# Reading an antibody interface with a YlxR domain-containing protein

The starting design is an antibody Fv set against two helices of a YlxR domain-containing protein, with its light chain reaching a neighbouring strand and loops.

Target sequence: MVRRALPERTCVGCRSRAPARELLRIVAVGDGAGHSLRPDPTRRLPGRGAHVHPDPACFAQAVRRRAFGRALRVTGVPDHGELAKHLDAPTTTSGQPDRTRVASKVGRPT

Starting design: VH: QVQLQQPGSELVRPGASVKLSCKASGYSLLIKYQHWVKQRPGQGLEWIGNIFPLFGIINYNEKFKRKATLTVDTSSNTAYMELSSLTSEDSAVYFCTVRGLAYWGQGTSVTVSS VL: DVVMTQTPLSLPVSLGDQASISCRSSQSLLDYYGTNDLHWYLQKPGQSPKLLIYKASNRFSGVPDRFSGSGSGTDFTLKISRVEAEDLGVYFCSQDLQIPYTFGGGTKLEIK

Modelled complex:
């Protein structure tokens, strides 16, 4: 019997695999006119997810390579406004993106 | 530890421009909004706008979009706000702030003197 | 623009009193996640604002537990259970749900 503690996902920035709890899950949401990236820190939102380390280097690589749109299979350049607000939120810890909301349930596979 | 360093005061003439600086230390502004807030004496707080360098997002309060220009130099981790065509209405303290307005600089007091 | 209305404008107290400050928004501050984008600040004379409460009810780091925030949607309250001298100053609520971000007009907490 294989014991599996947590699923792994590929970071779309650095392309390394990591446990899902170490990555921010992002989904695309659309309104017919275009798509937005929606952060899913509790990994509860339905649909295809893209995963990224919550650090500047991985975000920069993902943006430079247009990796979010490709991983989420959306056309055009998605709106980053919700993601930007999420990265800016106050936290009770250091200046890092919020990693304290690790869901206890397995995230959705992509 | 997040720190935002602003010069204490600027004395400028009407009609001129001034470029205010805000040097961040303790983390990178690349993936953060840098916000600017105005406070005139005896008045409340007014949000001027913000800039998110990684995504190329700049938002202005409509009231300030013809007054203020926001930039960030990510290599020096410093945010700038240029105020143009200064009048006495621009005399105020200008704060830079980050992390959803959780961390604030000490503010730069701008005095426009005729 | 979302209008933020604070009451009272001035709140005279004696040290040790309870204090309560109201903030009302012109529209709901609930975001998609069901959290309120409403924040509370204290500004002491000659200082920058300091964050006290974020997302309506969460105390920021280093904020004493005598401060508490409550409310949802459009109606929010900041409470101080026992006012100390260091609590005197001007309190602001703010919203960052919609651009432009807006602040309440302030409530001055002062000794009567």
């Amino acid at each position: 019997m294989v014991r599996r503690a947590l699923p792994e996902r590929t970071c779309v920035g650095c392309r390394s695999r990591a446990p899902a709890r170490e990555l921010l899950r992002i989904v695309a949401v659309g309104d017919g006119a275009g798509h937005s990236l929606r952060p899913d820190p509790t990994r509860r939102l339905p649909g295809r997810g893209a995963h990224v380390h919550p650090d500047p280097a991985c975000f920069a690589q993902a943006v430079r390579r247009r990796a979010f749109g490709r991983a989420l299979r959306v056309t055009g350049v998605p709106d980053h406004g919700e993601l930007a607000k999420h990265l800016d939120a106050p936290t009770t810890t250091s200046g890092q993106p919020d990693r304290t909301r690790v869901a206890s349930k397995v995230g959705r596979p992509t | 530890q997040v720190q935002l360093q602003q010069p204490g005061s600027e004395l400028v003439r009407p009609g001129a421009s001034v470029k205010l600086s805000c040097k961040a230390s303790g983390y990178s502004l690349l993936i953060k909004y840098q916000h600017w807030v105005k406070q005139r004496p005896g008045q409340g707080l007014e949000w001027i706008g913000n800039i998110f360098p990684l995504f190329g997002i700049i938002n202005y309060n409509e009231k300030f979009k013809r007054k203020a220009t926001l930039t960030v130099d990510t290599s020096s981790n410093t945010a700038y706000m240029e105020l143009s065509s200064l009048t006495s209405e621009d005399s105020a303290v200008y704060f830079c702030t980050v992390r959803g307005l959780a961390y604030w600089g000490q503010g730069t007091s701008v005095t426009v003197s005729s | 623009d979302v209008v933020m209305t604070q009451t009272p404008l001035s709140l005279p107290v004696s040290l040790g009193d309870q204090a309560s400050i109201s903030c009302r928004s012109s529209q709901s501050l609930l975001d998609y996640y069901g959290t309120n984008d409403l924040h509370w600040y204290l500004q002491k004379p000659g200082q920058s604002p300091k964050l006290l409460i974020y997302k309506a009810s969460n105390r920021f780091s280093g904020v004493p537990d005598r401060f508490s925030g409550s409310g949802s949607g459009t109606d929010f309250t900041l409470k101080i259970s026992r006012v100390e001298a260091e609590d005197l100053g001007v309190y602001f609520c703010s919203q960052d749900l919609q651009i432009p971000y807006t602040f309440g007009g302030g409530t001055k907490l002062e000794i009567k």

Binder residues carry H: or L: for the heavy or light chain, and bare names belong to the target. Numbering is sequential along each chain.

In CDR-H2, H:F52, H:L54 and H:F55 cover a hydrophobic patch formed by F59, A60, V63, L83, A84 and L87. Nearby, D88 takes hydrogen bonds from H:H35 and the backbones of H:Y33, H:R99 and H:G100. L:D37 forms a salt bridge with K85, while L:L51 and L:Y54 rest on P90.

Every structure and outcome here is a computed prediction, with no assay behind it. Each mutant is built on the current lead, initially the starting design, and compared with it.

## CDR-H2 and CDR-L3

What does H:F55T do, given that the phenylalanine lies against V63, H80, L83, A84 and L87? The mutant is predicted to bind far worse and is set aside. Threonine only grazes V63 and H80, the binder shifts, and H:Y33 and H:H35 lose their hydrogen bonds to D88. A small polar side chain probably cannot bridge the two helices as the ring does.

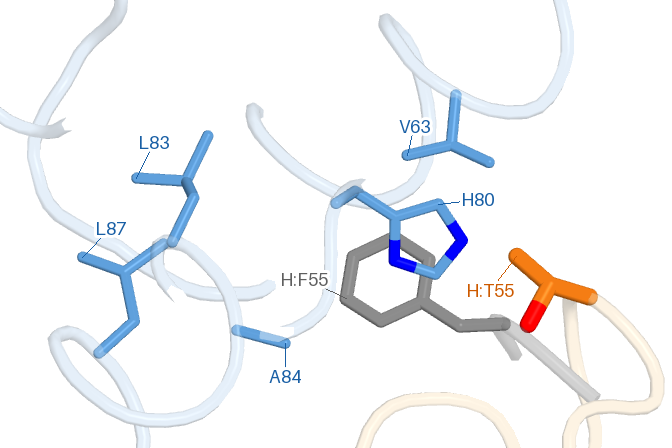
H:F55T is shown with V63, H80, L83, A84 and L87, with the old side chain gray, the new one orange and the target's residues blue. Only one of the repeated predictions is pictured each time, with dashes for its possible hydrogen bonds; some don't hold up in repeat predictions, and the text doesn't count them.

Does L:L97N matter, when this CDR-L3 leucine only brushes K85? Predicted binding is improved, and the mutant becomes the current lead. Asparagine touches K85 just as lightly, so the contacts do not explain the gain.

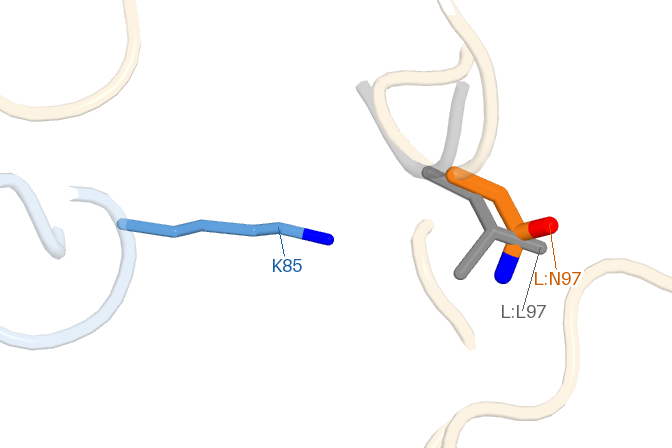
L:L97N is shown beside the target's K85.

How does H:F52L fare, replacing a ring that packs against A84 and L87? The modelled interaction gets much weaker, so the phenylalanine stays. Leucine hardly reaches A84 and leaves L87. In the shifted pose, H:L54 also loses F59 and H:F55 loses L83. The ring likely both covers the helix and supports its neighbours in the loop.

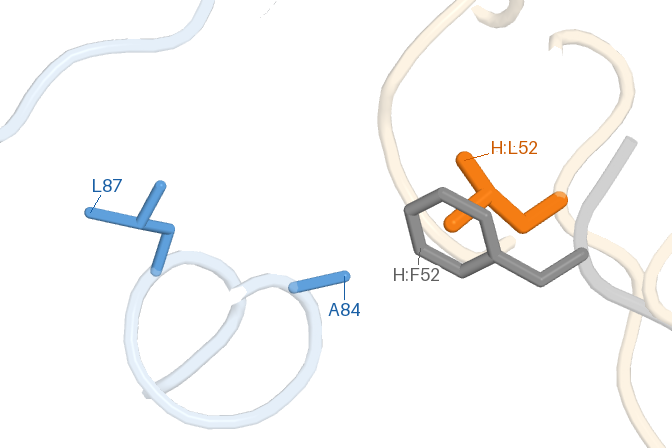
H:F52L is shown with the target's A84 and L87.

## CDR-H3 and the tip of CDR-H2

What follows from H:L54M+H:V98N, where the leucine sits on F59, A60 and V63 and the valine skims D88? The pair is expected to hurt, and neither swap is kept. Methionine gains P56 but gives up V63, and asparagine makes no lasting target contact. The binder moves, and a new salt bridge from L:D96 to K85 does not make up the difference. Losing V63 may matter, but either swap could be responsible.

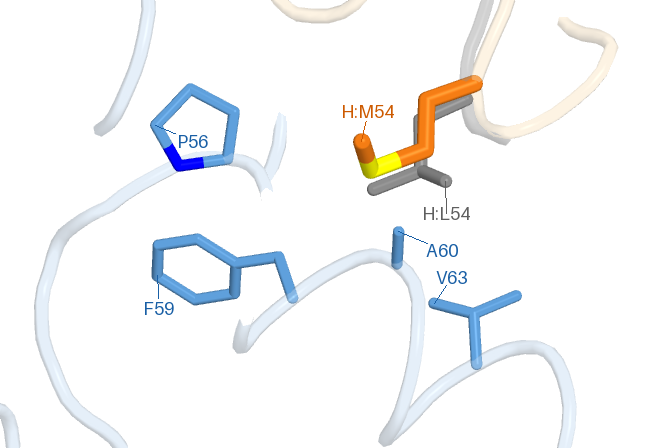
H:L54M is shown with the target's P56, F59, A60 and V63.

What happens with H:G100P, at a glycine whose backbone hydrogen-bonds to D88? This swap is predicted to diminish binding and is dropped. Proline packs against P90, but the glycine's bonds disappear, as do those from H:H35 and H:R99 to D88. Proline has no backbone NH to donate and restricts the loop's shape, which probably disrupts the fit around the aspartate.

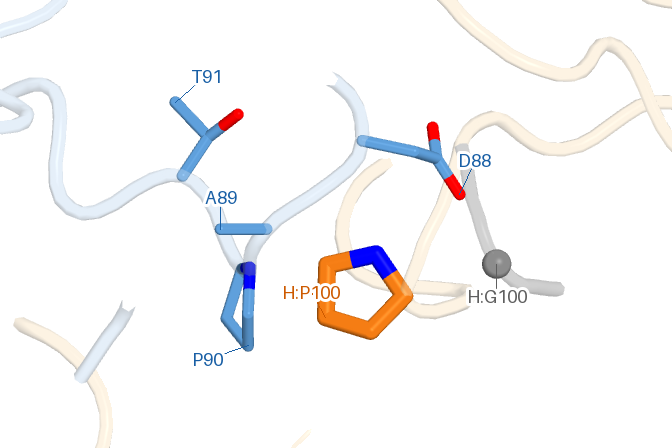
H:G100P is shown with the target's D88, A89, P90 and T91.

And H:R99N, where arginine bonds to the backbone of T91 and uses its own backbone to hold D88? The mutant is predicted to bind better and takes over as the current lead. The pose adjusts, the D88 bond survives, and asparagine bonds to the backbone of A89 instead of T91. A short, neutral side chain may fit more easily beside this target loop.

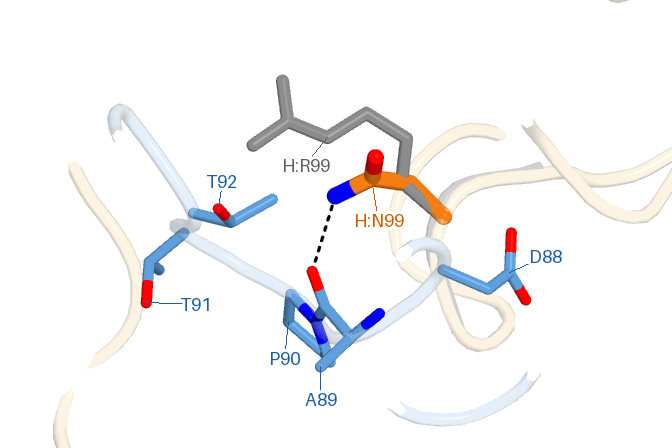
H:R99N is shown with D88, A89, P90, T91 and T92, with the old binder laid onto the new pose.

## Beside K85, V63 and A89

What comes of L:N97I, at the asparagine that lightly touches K85? Predicted binding is essentially unchanged, and the current lead keeps asparagine. Isoleucine also just grazes K85, though the pose moves. Since a hydrophobic residue does about as well, polarity is unlikely to explain the earlier gain over leucine.

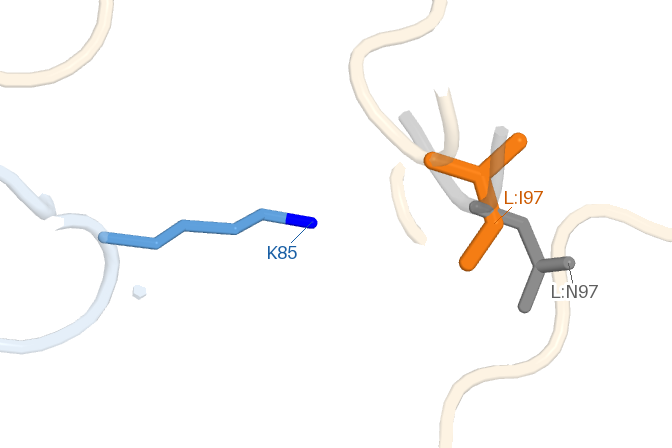
L:N97I is shown beside the target's K85.

How does H:L54I compare, exchanging the leucine on F59, A60 and V63 for its isomer? The modelled interaction gets weaker, and leucine remains. Isoleucine touches the same residues, but the binder shifts and L:Y54 loses contact with T91. Branching closer to the backbone may seat the loop less well, a difference that the local contacts alone do not reveal.

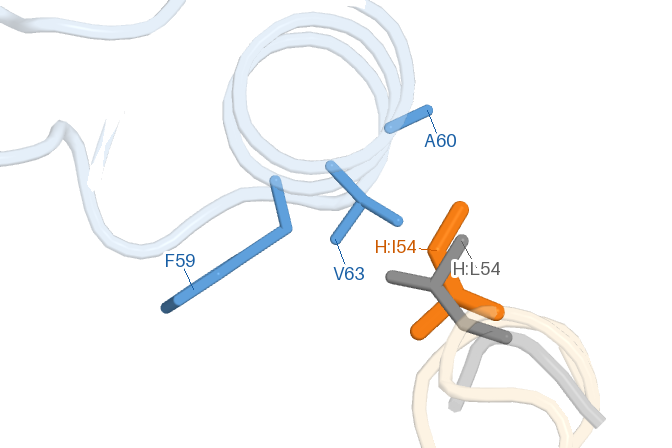
H:L54I is shown with the target's F59, A60 and V63.

What about H:N99K, replacing the asparagine that bonds to D88 and A89? Predicted binding is sharply reduced, and the swap is discarded. Lysine keeps the backbone bond to D88 but loses A89, and forms no salt bridge with the aspartate. Both lysine and arginine trail asparagine, suggesting that a long, positive side chain suits this spot poorly.

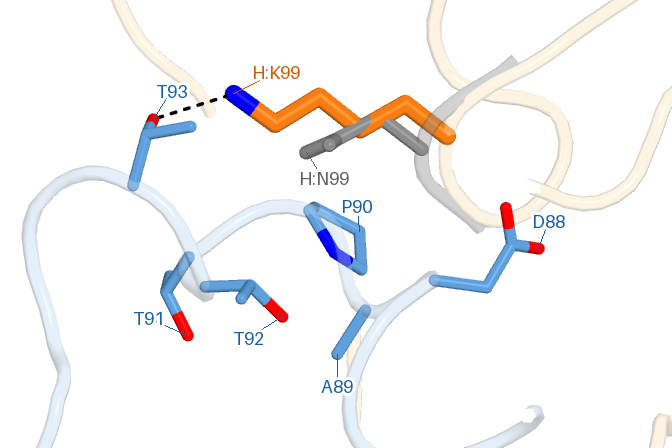
H:N99K is shown with the target's D88, A89, P90, T91, T92 and T93.

## CDR-H1 and CDR-H2

Does H:G26P make a difference, at a glycine with no persistent target contact? The mutant is predicted to bind about as well, so the current lead stands. Proline makes no steady contact either, although the pose shifts and L:Y54 leaves T91. This peripheral position seems to tolerate a stiffer backbone without benefiting from it.

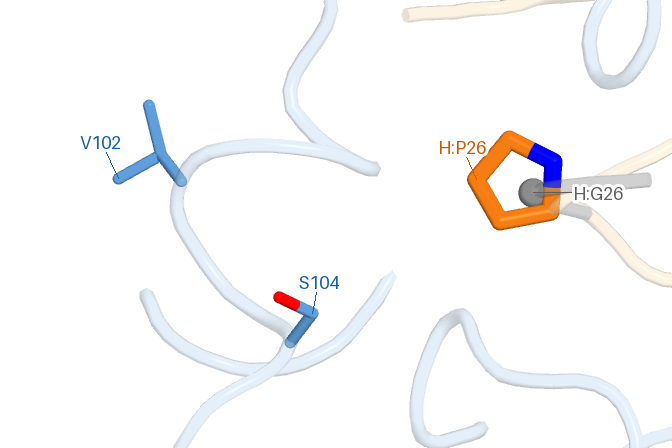
H:G26P is shown with the target's V102 and S104.

How does H:F52L behave now that H:N99 is present, with the ring still on A84 and L87? It is again expected to hurt badly and is not kept. Leucine only skims A84, H:L54 loses F59, and H:F55 slips off L83 and L87. The same result in two backgrounds supports the idea that this ring organizes the hydrophobic cluster.

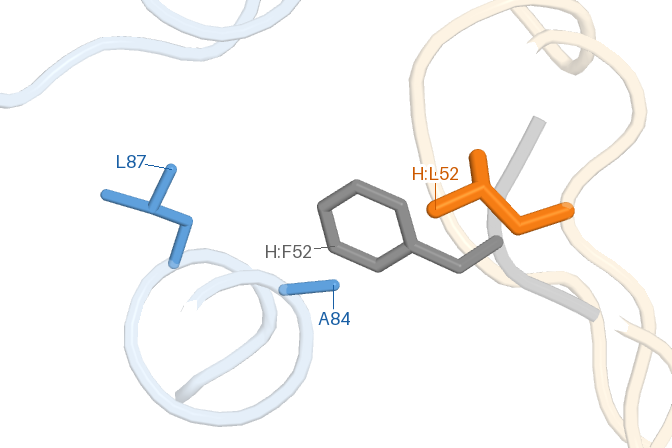
H:F52L is shown against A84 and L87 of the target.

What is the effect of H:L29I+H:Y33F, where the leucine has no steady target contact and the tyrosine packs on A84 and D88, bonding to D88 through its backbone? Together they are predicted to boost binding, and both enter the current lead. Phenylalanine keeps the tyrosine's contacts and adds K85, while isoleucine stays off the target. As the pose shifts, H:S28 meets P56 and L:Y33 hydrogen-bonds to E82. Removing the hydroxyl may let the ring settle against the helix, or isoleucine may reshape the loop; the credit cannot be divided.

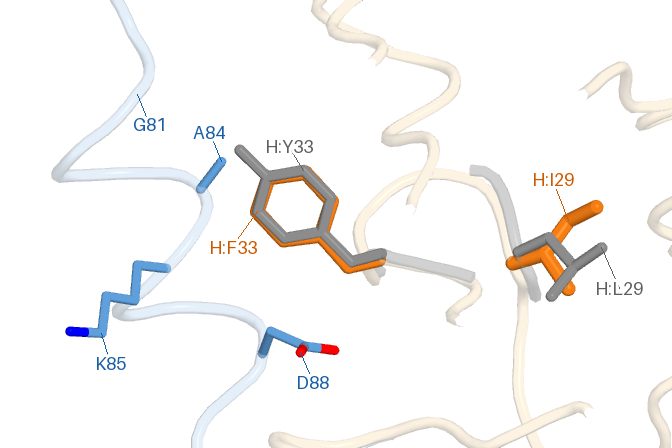
H:L29I+H:Y33F is shown with the target's G81, A84, K85 and D88.

What does H:F33R bring, in place of the ring lying on A84, K85 and D88? The mutant is predicted to bind much worse, so phenylalanine is retained. Arginine touches the same residues and forms a salt bridge with D88, but the backbone bond to D88 goes. H:S28 also loses P56, and H:I31 loses D55 and F59. The charge pair apparently cannot replace an aromatic ring that helps seat CDR-H1.

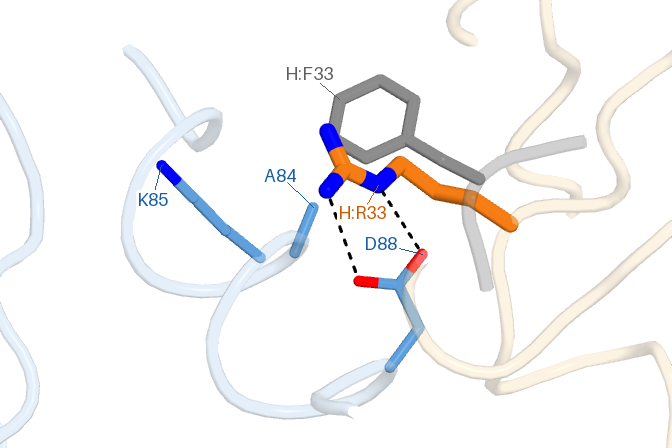
H:F33R is shown with the target's A84, K85 and D88.

What happens when H:L54Y puts a ring where leucine meets F59, A60 and V63? Predicted binding is greatly reduced, and the mutant is left behind. Of these partners tyrosine keeps only V63, and in the altered pose H:S28 and H:I31 lose contacts around P56. The ring is probably too bulky for the place leucine occupies.

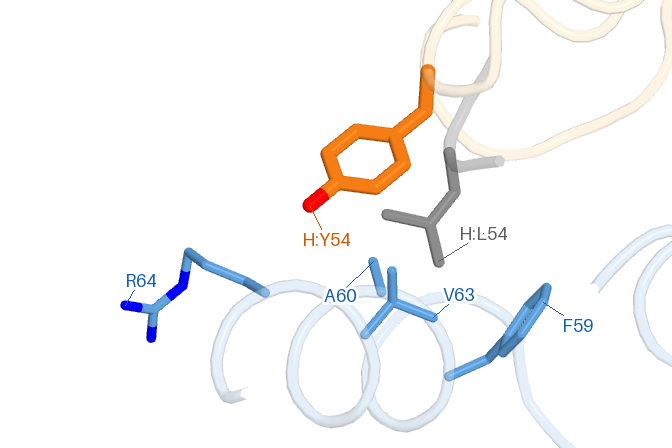
H:L54Y is shown with the target's F59, A60, V63 and R64.

And H:L54A, which trims that same leucine on F59, A60 and V63 to a methyl group? The swap is expected to hurt, though less than tyrosine, and leucine stays. Alanine hardly touches V63, and H:I31 loses D55. It likely leaves exposed the hydrophobic surface that leucine covers.

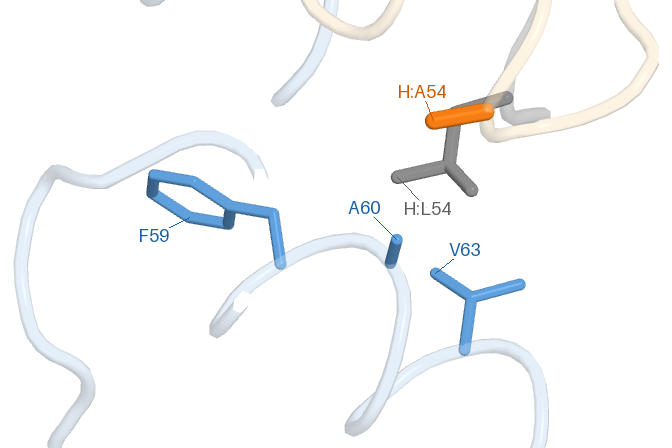
H:L54A is shown with the target's F59, A60 and V63.

## The whole interface

The best design overall carries L:L97N, H:R99N and H:L29I+H:Y33F. It is predicted to bind far better than the start, with a confidently modelled interface.

Final design: VH: QVQLQQPGSELVRPGASVKLSCKASGYSILIKFQHWVKQRPGQGLEWIGNIFPLFGIINYNEKFKRKATLTVDTSSNTAYMELSSLTSEDSAVYFCTVNGLAYWGQGTSVTVSS VL: DVVMTQTPLSLPVSLGDQASISCRSSQSLLDYYGTNDLHWYLQKPGQSPKLLIYKASNRFSGVPDRFSGSGSGTDFTLKISRVEAEDLGVYFCSQDNQIPYTFGGGTKLEIK

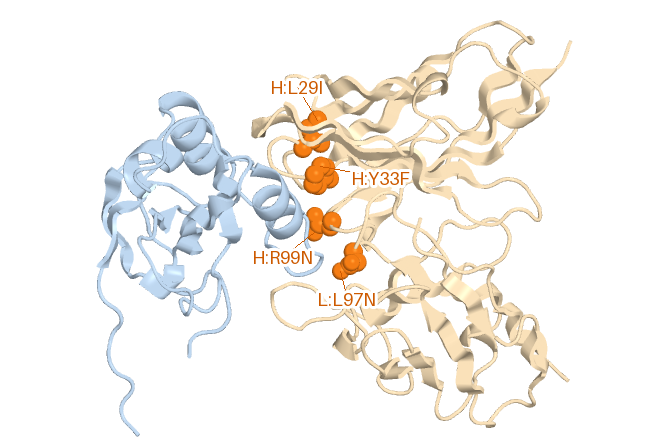
The whole final complex is shown with the target pale blue, the binder pale orange and the side chains that differ from the start as orange spheres.

The predictions favor a closely fitted hydrophobic cover for the two helices: phenylalanine at H:52 and H:55, and leucine at H:54. Shrinking either ring is very costly, and smaller, larger or differently branched residues at H:54 all do worse.

They also favor keeping D88 surrounded by hydrogen bonds from H:H35 and the backbones of H:33, H:99 and H:100. That means an aromatic ring at H:33, with phenylalanine best as tested alongside H:I29, and glycine rather than proline at H:100. Asparagine suits H:99, although its A89 bond does not persist in the final model. Avoid arginine at H:33 and either arginine or lysine at H:99, despite the nearby negative charge.

On the light chain, the L:D37 salt bridge to K85 and the packing on P90 remain in the final model but are not tested directly. L:97 accepts asparagine or isoleucine about equally, and H:26 accepts glycine or proline.